Side-chain swaps in a minibinder against an Anaerococcus LURP-one-related protein

The target was a LURP-one-related family protein from Anaerococcus.

Target sequence: MKKYYFKEKFFKITDHYPILDDNGKKAFFVDQKFKFLGYEATVSDANDVEIFTINKKLISFLPVYQVDFKDSKKKMTIKSNISVFRKSIDVISEEGKINVKGNLWDYEFKAYFKGDLIGEVSKKILSFTDQYQLKVYEEDFTEELIALCLSLNNIKDTEKESTRNND

Starting binder sequence: SLIEEIKALAYAIVRIRSDYRREVMSVGRRLAERGDKEAAERFLEEMFELMDPLGAVLEVLAEAVEELEEEEKQ

Backbone model:
Amino acid sequence: MKKYYFKEKFFKITDHYPILDDNGKKAFFVDQKFKFLGYEATVSDANDVEIFTINKKLISFLPVYQVDFKDSKKKMTIKSNISVFRKSIDVISEEGKINVKGNLWDYEFKAYFKGDLIGEVSKKILSFTDQYQLKVYEEDFTEELIALCLSLNNIKDTEKESTRNND
Amino acid sequence: SLIEEIKALAYAIVRIRSDYRREVMSVGRRLAERGDKEAAERFLEEMFELMDPLGAVLEVLAEAVEELEEEEKQ
């Protein structure tokens, strides 16, 4: 099991944003580009080697993110859905679906693959600001779980902008 | 400017999609309250899919803005 930390306000994004490990060391770097209507992110490891990219699909009516993994050439789709009773996220890869249980919109959730718990996101209070902790139980899913967190943050940022315009 | 006019068109389309989503959700909830949850979910899926052409328009407008902004840099 490995733990990674995201600062709440750093989801509002600087260039080369670090994701910290349990020792406070920089484990990954996120570089985000906000286009006129789009979103793009590149995630690198601690040695600045690119490991995956995220691209928001502008054509989709509901938010959809395509994740492209550099080494494995795998693709993963993070798809926002709305049902009559709730909003949900589907995480779909060539190997199967990652099922998410809990409150994604408050970053309090568990992720499962084929019934196995692979990760968990929770809020941690570590000083004057809240941090979000990603626990990774299955290391093979580390990149997918990071991509989910980043995509969820972009969905929430986009919803804030839309709400302001609707008042 | 031309860039600002294209952006204004794109934002108008974004607002139409937002309003459409809200109204479709309202109808879908009322359909579900009548007891056929599966039909309500199918309604939502079909009504949201019908907005794909507007997504294609947004993609064209976004590309046009990016190209024009790139030309101004050069």

All structures and statements about binding came from computed predictions, not from measurements.

Round 1 swapped binder lysine 7 to leucine, alanine 10 to leucine and alanine 56 to tryptophan, and ranked worse than the start. Neither design could be placed reliably on the target, so no contacts explained the difference. The starting design remained the current lead.

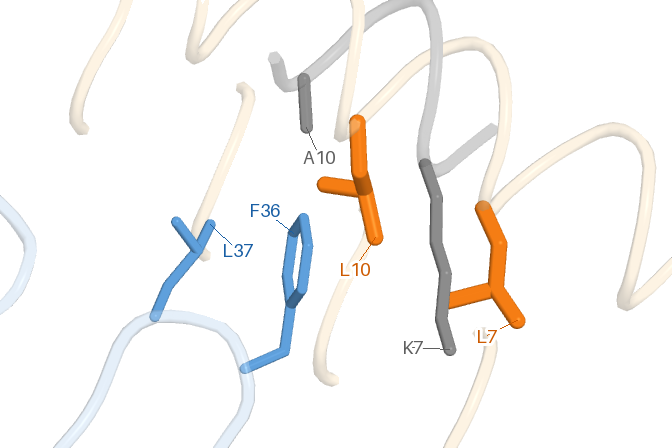
Lysine 7 to leucine and alanine 10 to leucine near target Phe36 and Leu37, with old side chains gray, new ones orange and target residues blue. These views use one predicted model apiece and draw its polar contacts as dashes; the text follows the consensus of the predictions, so the two can differ.

In round 2, arginine 17 to methionine was computed to be favorable. The binder now took a well-defined position, with Met17 of its first helix against target Phe61. An uncharged, flexible side chain probably suited this aromatic loop residue better than arginine had. The swap was kept.

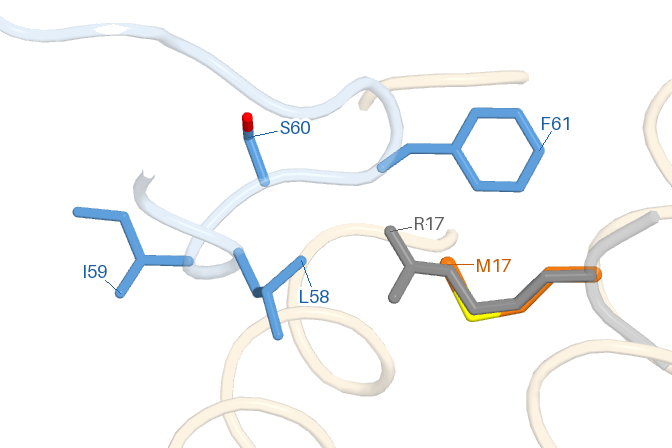
Arginine 17 to methionine, with target Leu58, Ile59, Ser60 and Phe61.

Round 3 combined alanine 56 to valine with glutamate 59 to glutamine in the second helix, and ranked better. Ala56 had only grazed target Leu58 and Ile59, whereas Val56 rested against Ile59 and shared a backbone hydrogen bond with target Leu58. Gln59 retained glutamate's hydrogen bond to the backbone of that leucine but lost contact with Ile59. A closer fit to this nonpolar loop may have helped, although neither swap was tested alone. Both entered the current lead.

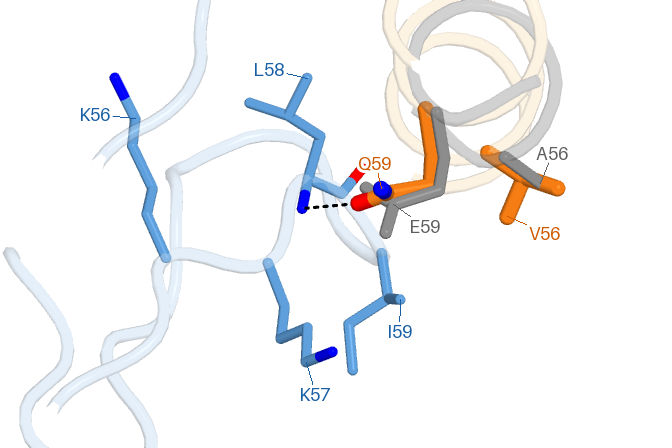
Alanine 56 to valine and glutamate 59 to glutamine, with target Lys56, Lys57, Leu58 and Ile59.

Glutamate 41 to leucine and valine 65 to alanine, in round 4, were predicted to be deleterious. Glu41 had hydrogen-bonded to target Ser83 and the Val84 backbone, while Leu41 merely brushed target Ile82. Ala65 scarcely reached target Phe36, which valine had pressed against. Binder Arg21 and Met25 also lost their packing with target Ile82, as did binder Leu44 with Ser83. Either site could have accounted for the decline, and both swaps were dropped.

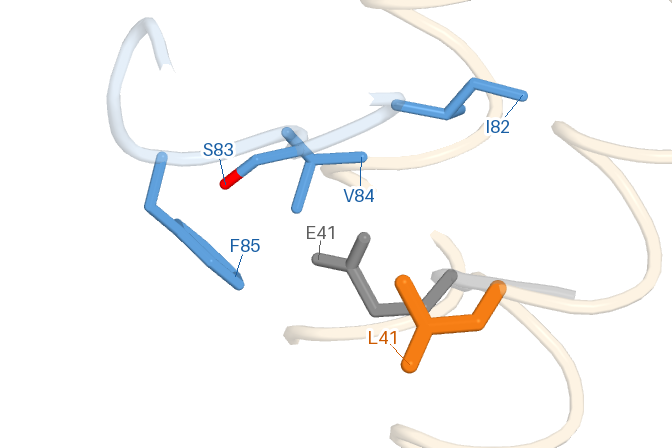
Glutamate 41 to leucine, with target Ile82, Ser83, Val84 and Phe85.

Round 5 changed glutamate 41 to aspartate, methionine 51 to alanine and glutamate 66 to tryptophan, a set computed to be favorable. Glu66 had formed a salt bridge with target Lys35 but lay near the similarly charged target Glu40. Trp66 instead lay against target Lys35 and Gly38 and hydrogen-bonded to the Phe36 backbone. Asp41 kept the bond to the target's Val84 backbone but not to Ser83, and Ala51 still contacted target Phe61. Broader packing and less repulsion at position 66 offered a plausible, unproven explanation. All three were carried forward.

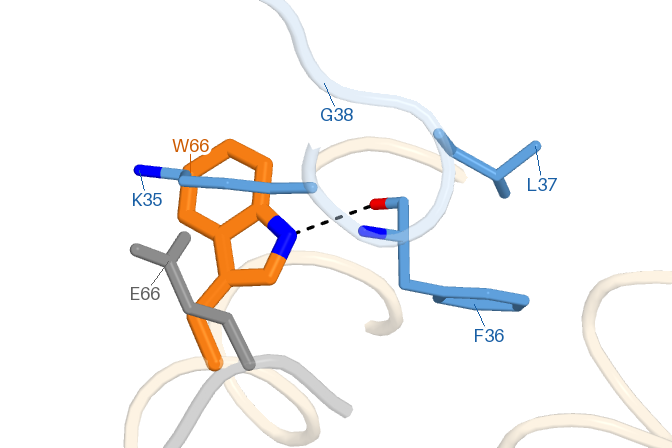
Glutamate 66 to tryptophan, with target Lys35, Phe36, Leu37 and Gly38.

With arginine 15 to proline and leucine 58 to tyrosine, round 6 ranked far worse. Arg15 had only skimmed target Asn166, while binder Leu58 had nestled against target Leu58. The variant had no reliable placement and was discarded. Proline may have disrupted the first helix, or tyrosine may have crowded the leucine contact.

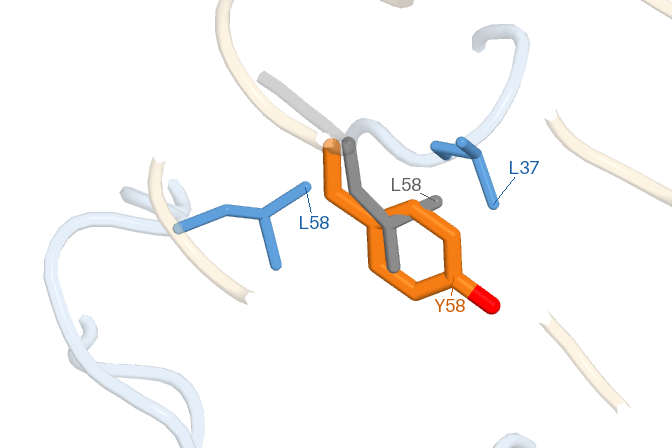
Binder leucine 58 to tyrosine, with target Leu37 and Leu58.

Round 7, alanine 32 to tyrosine and alanine 40 to methionine, was predicted to be neutral. Tyr32 kept contact with target Phe85 but gave up Val84, which binder Met40 and Met25 now engaged. Binder Lys37, Asp41 and Leu44 lost interactions with the same stretch of the target. Gains and losses apparently cancelled, and the current lead was unchanged.

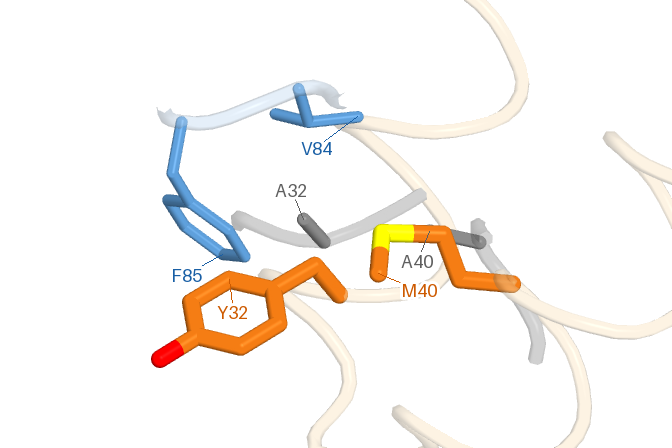
Alanine 32 to tyrosine and alanine 40 to methionine, with target Val84 and Phe85.

In round 8, tyrosine 11 to leucine and valine 56 to isoleucine ranked about level with the current lead. Leu11 met target Phe36 as tyrosine had, and Ile56 reproduced valine's contacts with target Leu58 and Ile59. Both sites seemed to accept another hydrophobic side chain, but neither swap was adopted.

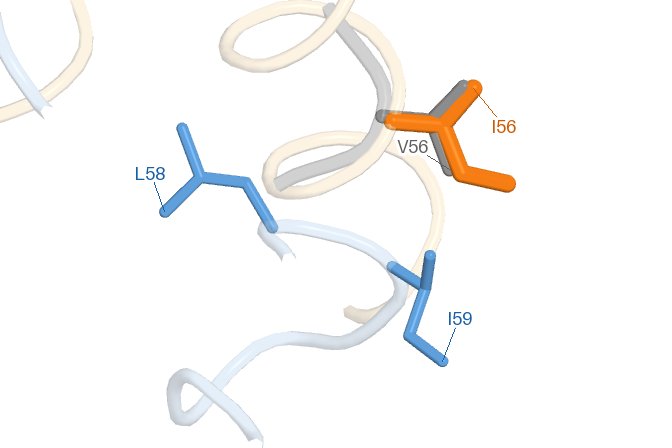
Valine 56 to isoleucine, with target Leu58 and Ile59.

Round 9 introduced lysine 37 to isoleucine, glutamine 59 to isoleucine and valine 65 to tryptophan, and was computed to be strongly unfavorable. The old residues had contacted target Phe85, Leu58 and Phe36, respectively, but no dependable complex emerged with the new ones. Isoleucine's inability to form a side-chain hydrogen bond at position 59, or excess bulk at 65, could have contributed. The set was rejected.

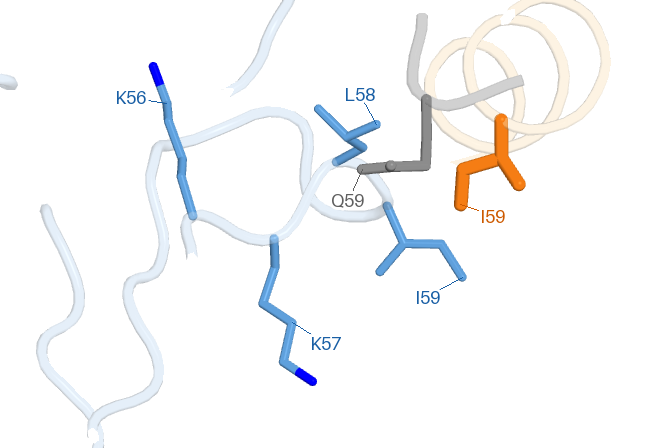
Glutamine 59 to isoleucine, with target Lys56, Lys57, Leu58 and Ile59.

Glycine 28 to alanine and leucine 44 to valine, in round 10, were predicted to be beneficial and joined the current lead. Ala28 touched target Val84 as lightly as glycine had, while Val44 gave up leucine's packing with target Ser83 and Val84 and just reached Ile82. Binder Phe48 gained contact with target Leu62, and binder Asp41 lost its bond to the Val84 backbone. These mixed changes did not clearly explain the gain, though alanine may have stabilized the first helix.

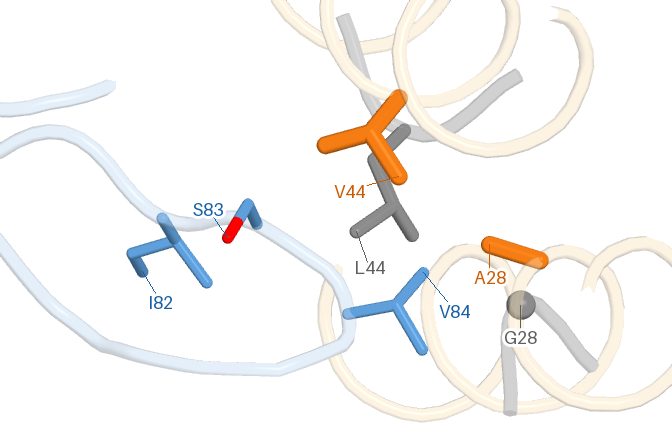
Glycine 28 to alanine and leucine 44 to valine, with target Ile82, Ser83 and Val84.

Round 11 swapped alanine 51 to tryptophan and ranked about the same, so alanine stayed. Both residues lay against target Phe61, as methionine had earlier, suggesting that extra bulk added little there.

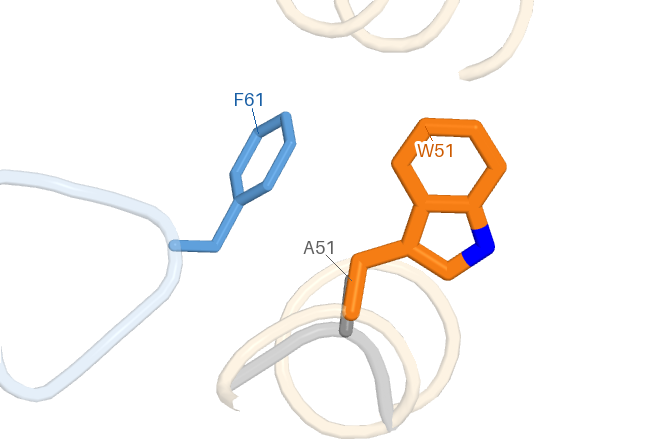
Alanine 51 to tryptophan, with target Phe61.

For arginine 21 to lysine, in round 12, the prediction was neutral. Lys21 kept contact with target Phe61 but lost arginine's packing with Ile82 and its salt bridge to target Glu159. It also avoided the positive charge of target Lys87, and binder Lys73 no longer lay near target Lys33. Reduced repulsion may have offset the losses. Arg21 was retained.

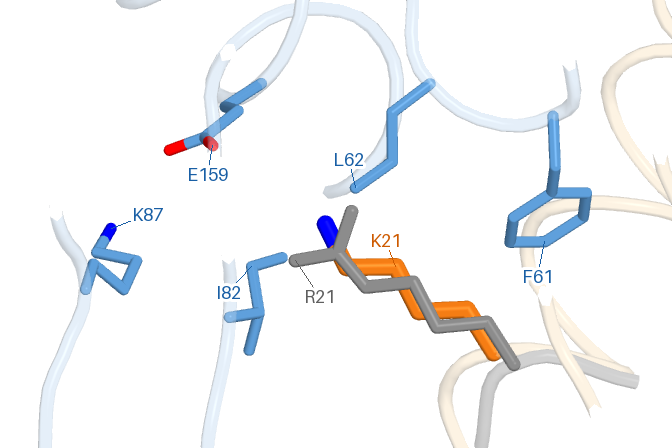
Arginine 21 to lysine, with target Phe61, Leu62, Ile82, Lys87 and Glu159.

Round 13 paired lysine 7 to arginine with glycine 55 to glutamate and ranked far worse. Lys7 had leaned on target Phe36, and Gly55 had sat just within reach of target Leu58 and Ser60. The variant could not be positioned with confidence and was dropped. Because the swap at position 7 was conservative, lack of room for a charged side chain at 55 seemed the likelier cause.

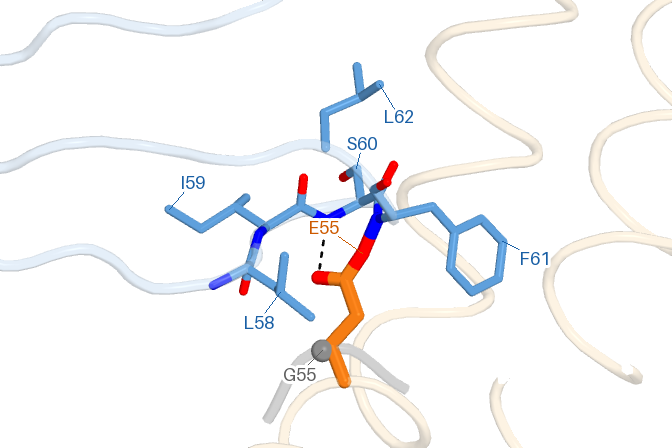
Glycine 55 to glutamate, with target Leu58 through Leu62.

In round 14, alanine 51 to glutamate, glycine 55 to glutamate and tryptophan 66 to glutamate were predicted to be severely deleterious. The old residues had faced the target's Leu58 to Phe61 loop and its Phe36 region, and without them no credible complex was modelled. Glu66 had been tolerated in earlier designs, which pointed toward the new charges beside the hydrophobic loop without singling out either. None was kept.

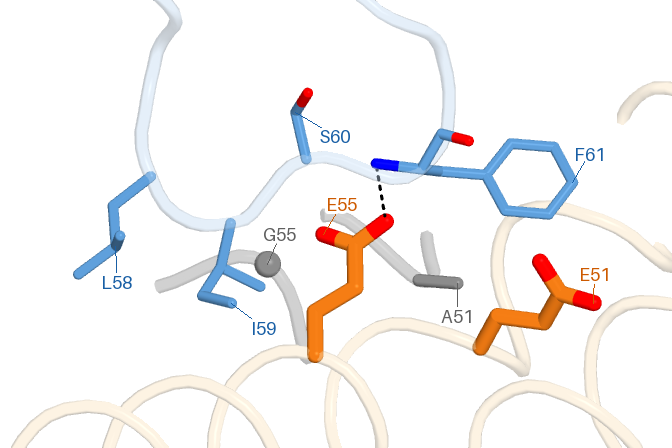
Alanine 51 to glutamate and glycine 55 to glutamate, with target Leu58 through Phe61.

Round 15 comprised lysine 7 to histidine, alanine 10 to arginine and alanine 51 to leucine, and was computed to be highly unfavorable. Lys7 and Ala10 had both contacted target Phe36, and Ala51 target Phe61, whereas the variant's placement was uncertain. Since position 51 had accepted methionine and tryptophan, the swaps beside Phe36 were more suspect, particularly the long, charged Arg10. The current lead stood.

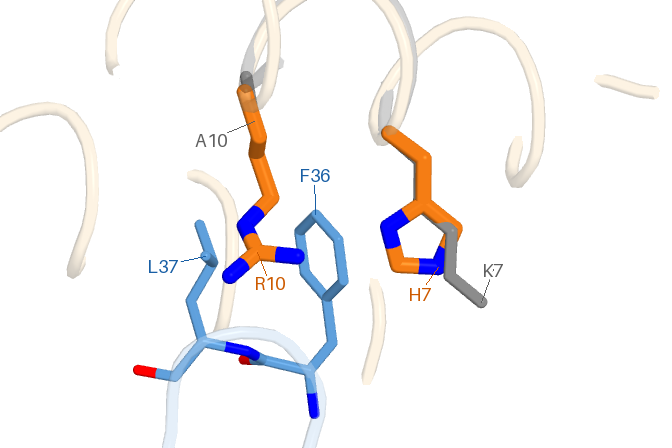
Lysine 7 to histidine and alanine 10 to arginine, overlaid on the earlier design's pose, with target Phe36 and Leu37.

Phenylalanine 48 to tryptophan, in round 16, left the ranking essentially unchanged and was not adopted. Either ring fitted against target Phe61, Leu62 and Ile82. Trp48 added a hydrogen bond to the Ile82 backbone, and binder Lys73 was no longer close to target Lys33, but neither change brought an evident benefit.

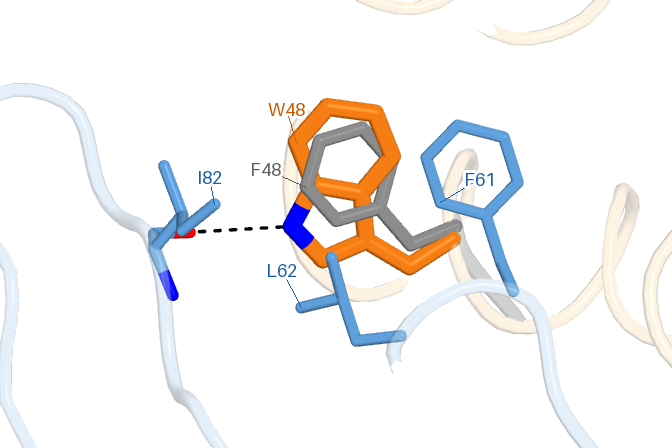
Phenylalanine 48 to tryptophan, with target Phe61, Leu62 and Ile82.

The best design overall came from round 10. It ranked far better than the start, had a confidently predicted interface, and carried the new residues Met17, Ala28, Asp41, Val44, Ala51, Val56, Gln59 and Trp66.

Final binder sequence: SLIEEIKALAYAIVRIMSDYRREVMSVARRLAERGDKEAADRFVEEMFELADPLGVVLQVLAEAVWELEEEEKQ

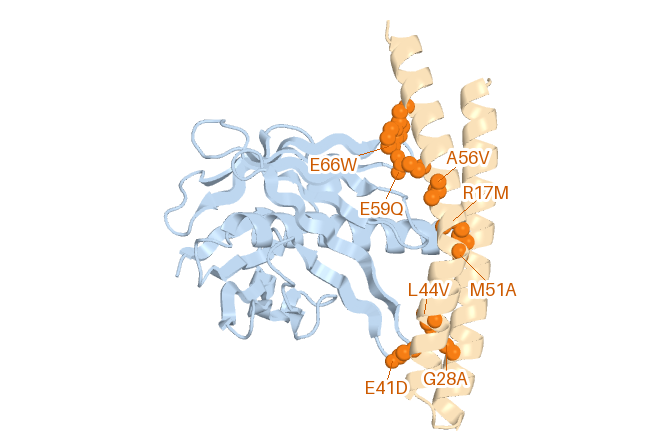
The final complex, with the target pale blue, the binder pale orange and side chains that differ from the start as orange spheres.

Overall, the predictions favored largely nonpolar coverage of three target regions. At the Leu58 to Leu62 loop, they favored binder Met17, the only swap computed to be beneficial alone, alongside Tyr20, an aromatic ring at 48 and a nonpolar residue, small or large, at 51. Binder Leu58 added packing there, while Asp52, Gln59 and the backbone of Val56 hydrogen-bonded to the loop's main chain. Around target Phe36, the preferred arrangement had binder Lys7, a small Ala10, a hydrophobic residue at 11, Val65 and Trp66. Target Ile82 to Phe85 was covered by binder Arg21, Met25, Arg29, Ala32 and Lys37, and added bulk at 32 and 40 brought no predicted gain.

The predictions disfavored combinations that put glutamate at binder positions 51 or 55, arginine at 10 or proline in the first helix, as well as those with tyrosine at 58, nonpolar residues at 41 or 59, or a smaller or much larger residue at 65. Each of these appeared only alongside other swaps, so the individual cautions remained inferences.